Reshaping a minibinder against a TNase-like protein

The binder covers a surface of strands and neighboring loops, where aliphatic and aromatic side chains lie among charged groups and exposed backbone. This surface belongs to a TNase-like domain-containing protein from Alphaproteobacteria. Every complex described here is modeled, and every binding outcome is a prediction rather than a measurement.

Target sequence: MPRLDCALPIARTCLTRFLAAGLLAAGLALPVGAAERLDGPYPADVLEVVDGDTLLVRARIWLGTDVTVAVRLRGIDAPEARGRCPAERDLARKATRRLGDLVADGSVHLTAITGDKYGGRVVATVTGSDGRVIADDLLGEGLARPYAGRARAGWCGG

Starting binder, 65 residues: QDHPLASAEQLRILARFFGDRFIVTTPLGEMLVRKTADGKTLEVEADYIDADGNRVIETFRVPLQ

At the outset, Leu14 and Phe17 in the binder's first helix meet the target, as do Phe18 and Asp20 in the following loop. The binder's first strand then runs alongside target residues Asp66 to Val69. Each mutant carries one swap and is compared with the incumbent, the best design so far.

With Thr25→Val, in the first strand, predicted binding drops. Thr25 makes a backbone hydrogen bond with target Asp66, whereas the mutant cannot be placed reliably on the target. Valine has the same backbone groups, so that bond alone does not explain the loss; the threonine hydroxyl may matter.

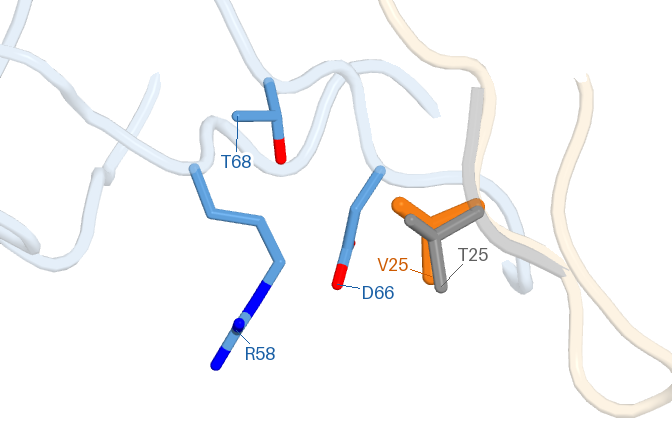
Thr25→Val laid onto the earlier pose near target Arg58, Asp66 and Thr68, with the old side chain gray, the new one orange and target residues blue. Each close-up shows one of several predicted models, with close polar atoms joined by dashes; a bond that most other predictions lack is treated as absent in the text.

The model suggests that Leu14→Phe leaves recognition of the target about the same. This helix leucine rests against target Trp62, and phenylalanine also reaches Val67 as the binder shifts. The extra reach brings no clear benefit, so leucine stays.

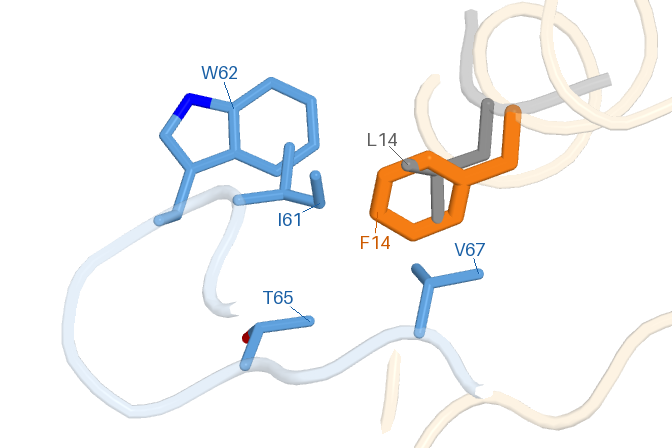
Leu14→Phe beside target Ile61, Trp62, Thr65 and Val67.

The Gln10→Lys mutant is predicted to have higher affinity. Glutamine at this helix position has no lasting partner, but lysine, in an adjusted pose, lies against target Trp62. Its methylene chain and positive charge both suit an aromatic ring, which may explain the gain. This mutant becomes the incumbent.

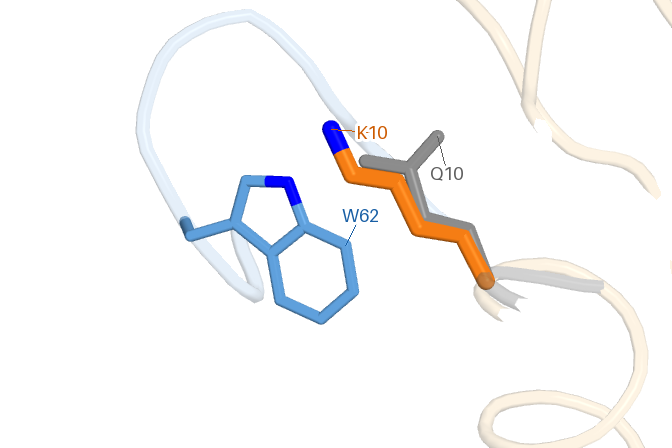
Gln10→Lys beside target Trp62, with the old binder laid onto the new pose.

Given Asp20→Arg, computed binding stays level. The loop aspartate hydrogen-bonds to the backbone of target Gly120, while arginine only grazes target Lys117, Tyr118 and Gly119 as the pose changes. That bond appears dispensable, although Asp20 is retained.

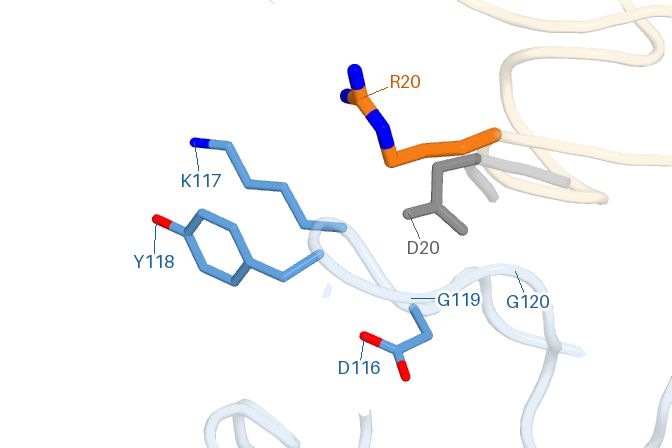
Asp20→Arg beside the target stretch from Asp116 to Gly120.

Modeling indicates that Glu45→Arg has little effect on recognition. The binder moves, but neither side chain at this third-strand position keeps hold of the target, and the charge reversal is not adopted.

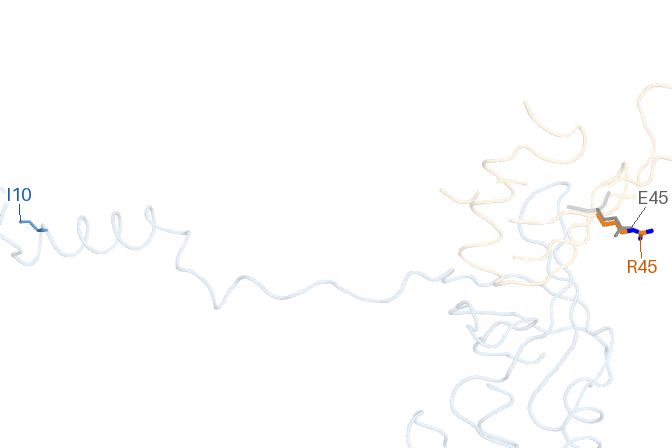
Glu45→Arg with target Ile10.

The Arg21→Lys mutant is expected to preserve affinity. Arginine in the first strand leans on the target's Phe18, whereas lysine just brushes target Val69 and Gly120. In the altered pose, binder Ile13 meets target Trp62, perhaps offsetting the loss. Arg21 stays.

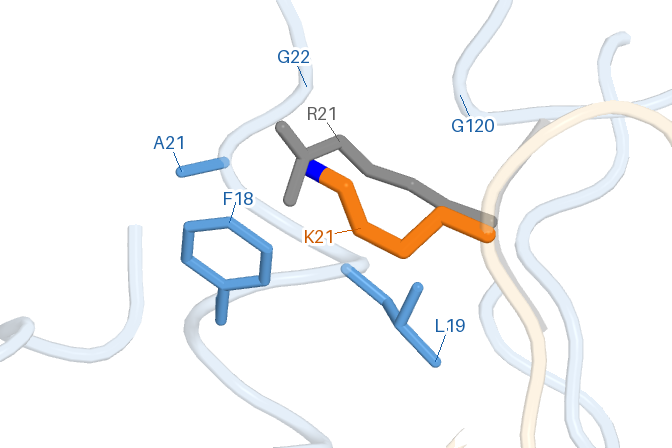
Arg21→Lys near target Phe18, Leu19, Ala21, Gly22 and Gly120.

With the binder swap Phe18→Leu, predicted binding falls. The phenylalanine reaches from its loop into a hydrophobic cluster of target Leu38, Ile61, Val67, Ile113 and Val122, of which leucine retains only Val67 and Val122. The binder resettles, bringing its Ile13 onto target Trp62 and Leu14 onto target Val67, while its Pro27 leaves target Gly64. Leucine seems too small for the site and is discarded.

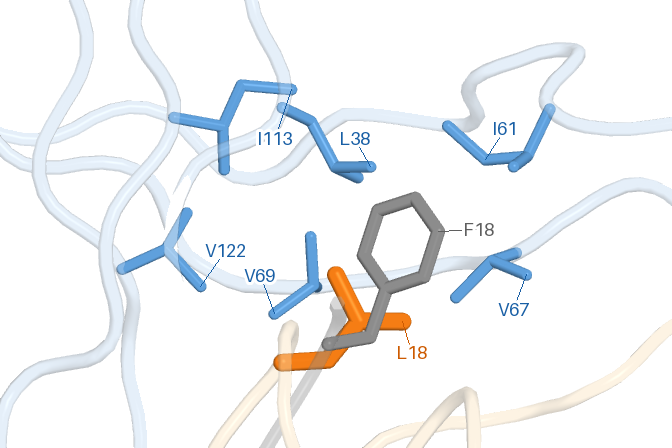
Phe18→Leu among target Leu38, Ile61, Val67, Val69, Ile113 and Val122.

The model suggests that Glu30→Lys hardly affects recognition. Although the pose moves, neither residue at this second-strand position engages the target consistently in this comparison. The incumbent stands.

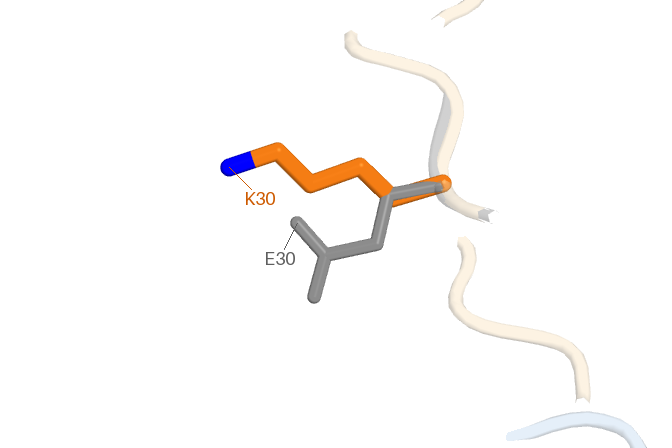
Glu30→Lys, with the old binder laid onto the new pose and no target residue near enough to draw.

The Val24→Asn mutant is predicted to have lower affinity. Both residues merely skim target Thr65 and Asp66, so their contacts do not account for the decline. Valine favors strand geometry more than asparagine does, and the shifted pose may reflect a less well supported first strand. Valine is kept.

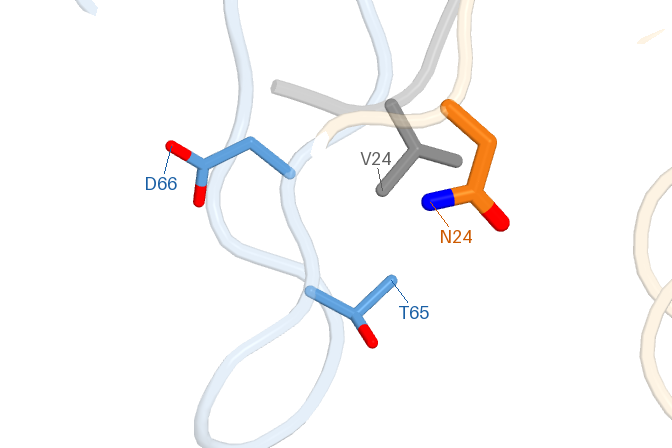
Val24→Asn beside target Thr65 and Asp66.

Given Ala46→Leu, modeled binding holds steady. The pose changes, but this third-strand position has no persistent target contact with either side chain, and alanine remains.

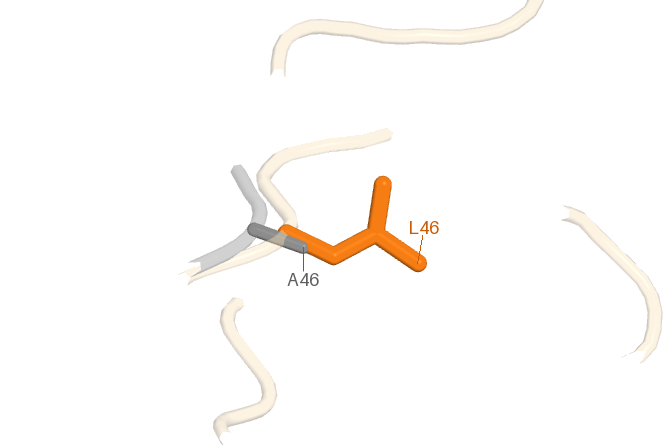
Ala46→Leu, with no target residue near enough to draw.

Modeling indicates that Ile13→Tyr enhances recognition. The incumbent's isoleucine has no stable contact, whereas tyrosine reaches from the helix to target Trp62, and the accompanying shift brings binder Leu14 against target Val67. A broad aromatic ring plausibly covers the tryptophan better. Tyr13 joins Lys10 in the new incumbent.

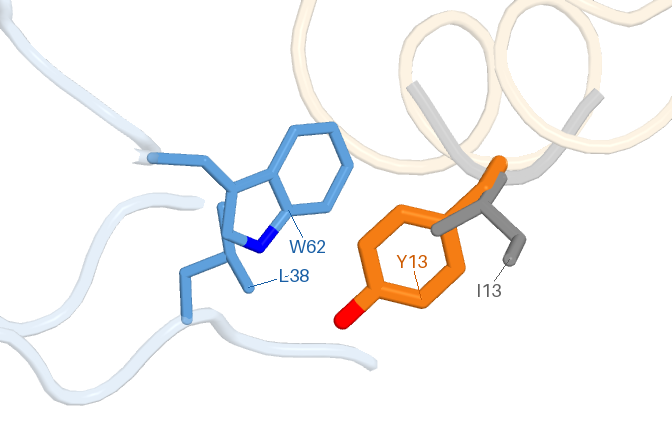
Ile13→Tyr beside target Leu38 and Trp62.

The binder mutant Phe18→Ile is predicted to have much lower affinity. Isoleucine keeps target Val67, Val69 and Val122 but gives up Leu38, Ile61 and Ile113. Elsewhere, binder Ile23 gains packing against target Thr68, while binder Lys10 and Pro27 lose target Thr65 and Gly64, respectively. Leucine surrenders the same part of the cluster, suggesting that it takes the ring to span it. Phenylalanine stays.

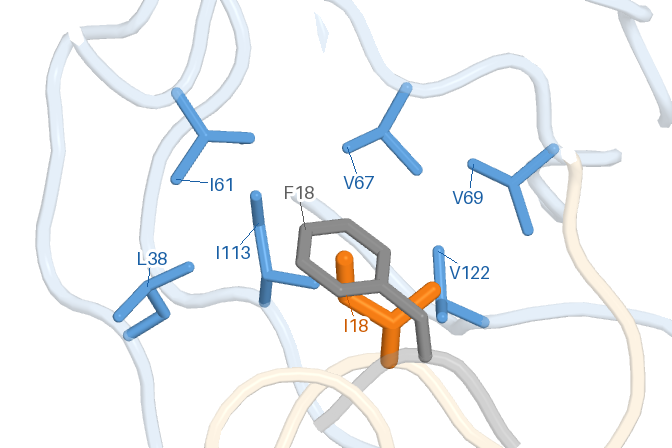
Phe18→Ile among target Leu38, Ile61, Val67, Val69, Ile113 and Val122.

With Phe22→Tyr, predicted binding rises. Either ring in this first-strand position lies on target Val67 and Val69, so the contacts leave the gain unexplained. The hydroxyl may suit a partly exposed edge while the ring preserves the packing. Tyr22 is carried forward with Lys10 and Tyr13.

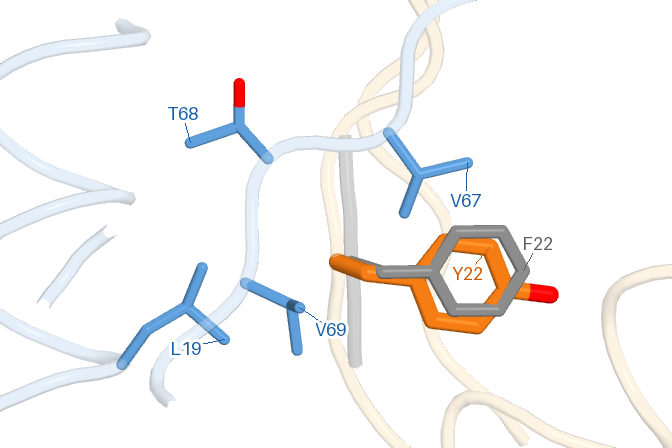
Phe22→Tyr near target Leu19, Val67, Thr68 and Val69, with the old binder laid onto the new pose.

The model suggests that Phe17→Arg severely hinders recognition. The helix phenylalanine sits against target Glu36, Arg37 and Leu38, and its backbone hydrogen-bonds to that of target Gly115. Arginine still meets Glu36 and Leu38 and forms a salt bridge with Glu36, but loses Arg37 and the backbone bond. The charge pair apparently cannot repay those losses, and the swap is rejected.

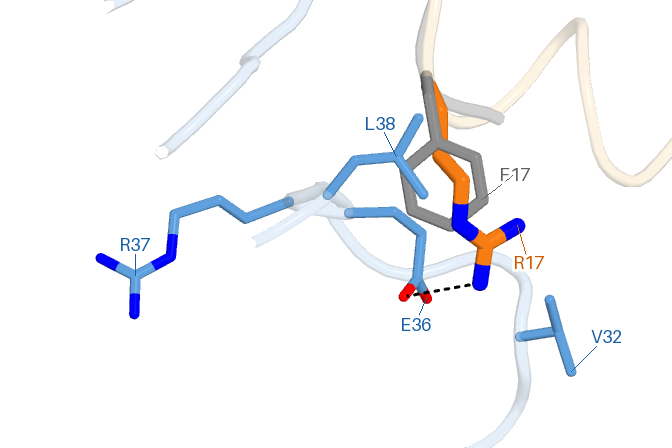
Phe17→Arg beside target Val32, Glu36, Arg37 and Leu38.

The Val24→Lys mutant is expected to have sharply lower affinity. Valine touches target Thr65 and Asp66 only lightly, yet with lysine the model finds no dependable binding arrangement. As with asparagine, a polar replacement may disturb the strand or its packing within the binder. Val24 is retained.

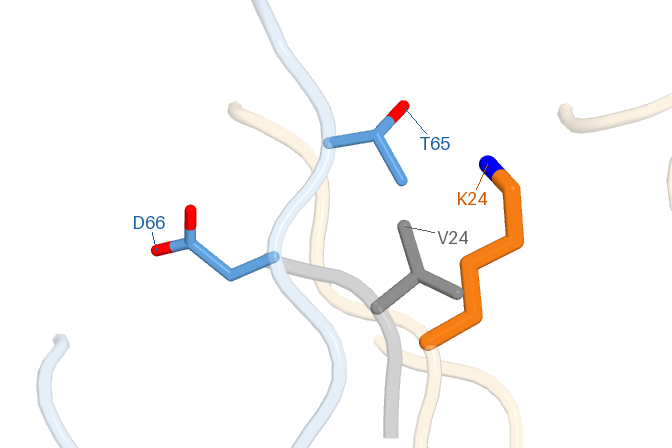
Val24→Lys beside target Thr65 and Asp66.

Given Arg16→Lys, computed binding drops. Both helix residues form a salt bridge with target Glu36, so the contacts offer no clear cause. Arginine's flat guanidinium group may meet the carboxylate with better geometry, and arginine stays.

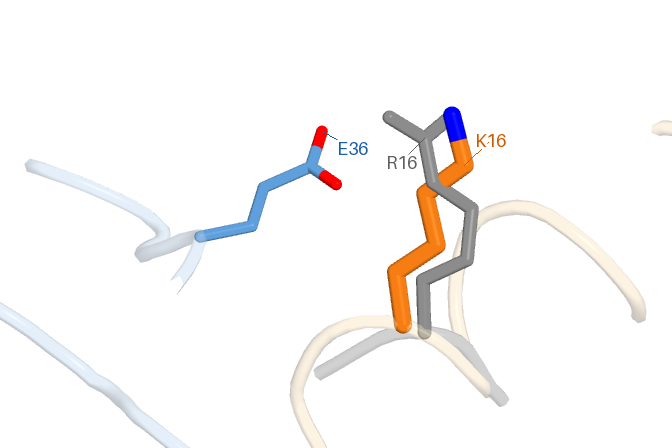
Arg16→Lys beside target Glu36.

The best design overall combines Gln10→Lys, Ile13→Tyr and Phe22→Tyr. It is predicted to bind far better than the starting binder, and its interface is modeled with confidence.

Final sequence: QDHPLASAEKLRYLARFFGDRYIVTTPLGEMLVRKTADGKTLEVEADYIDADGNRVIETFRVPLQ

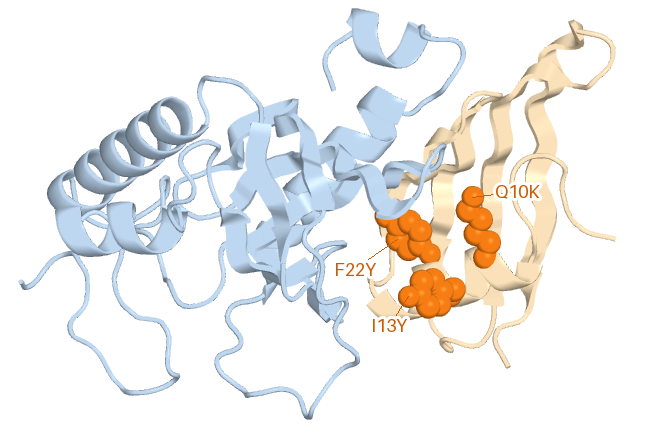
The final complex, with the target pale blue, the binder pale orange, and binder Lys10, Tyr13 and Tyr22 as orange spheres.

Against this target, the predictions favor a binder anchored by two phenylalanines: Phe18 spanning the target's hydrophobic cluster, and Phe17 lying against target Glu36 to Leu38. They also favor surrounding target Trp62 with a lysine at binder position 10, a tyrosine at 13 and a hydrophobic residue at 14, where leucine and phenylalanine serve about equally. Binder Lys10 additionally hydrogen-bonds to target Thr65, and arginine at position 16 is the preferred partner for target Glu36.

Along the binder's first strand, the favored design pairs the backbones of Ile23 and Thr25 with target Thr68 and Asp66, places Tyr22 over target Val67 and Val69, and keeps valine at 24. The swaps tried at binder positions 20, 21, 30, 45 and 46 make little predicted difference. The predictions argue against smaller aliphatic residues at 18, arginine at 17, lysine at 16, valine at 25, and polar or charged replacements at 24, however slight that position's contact with the target appears.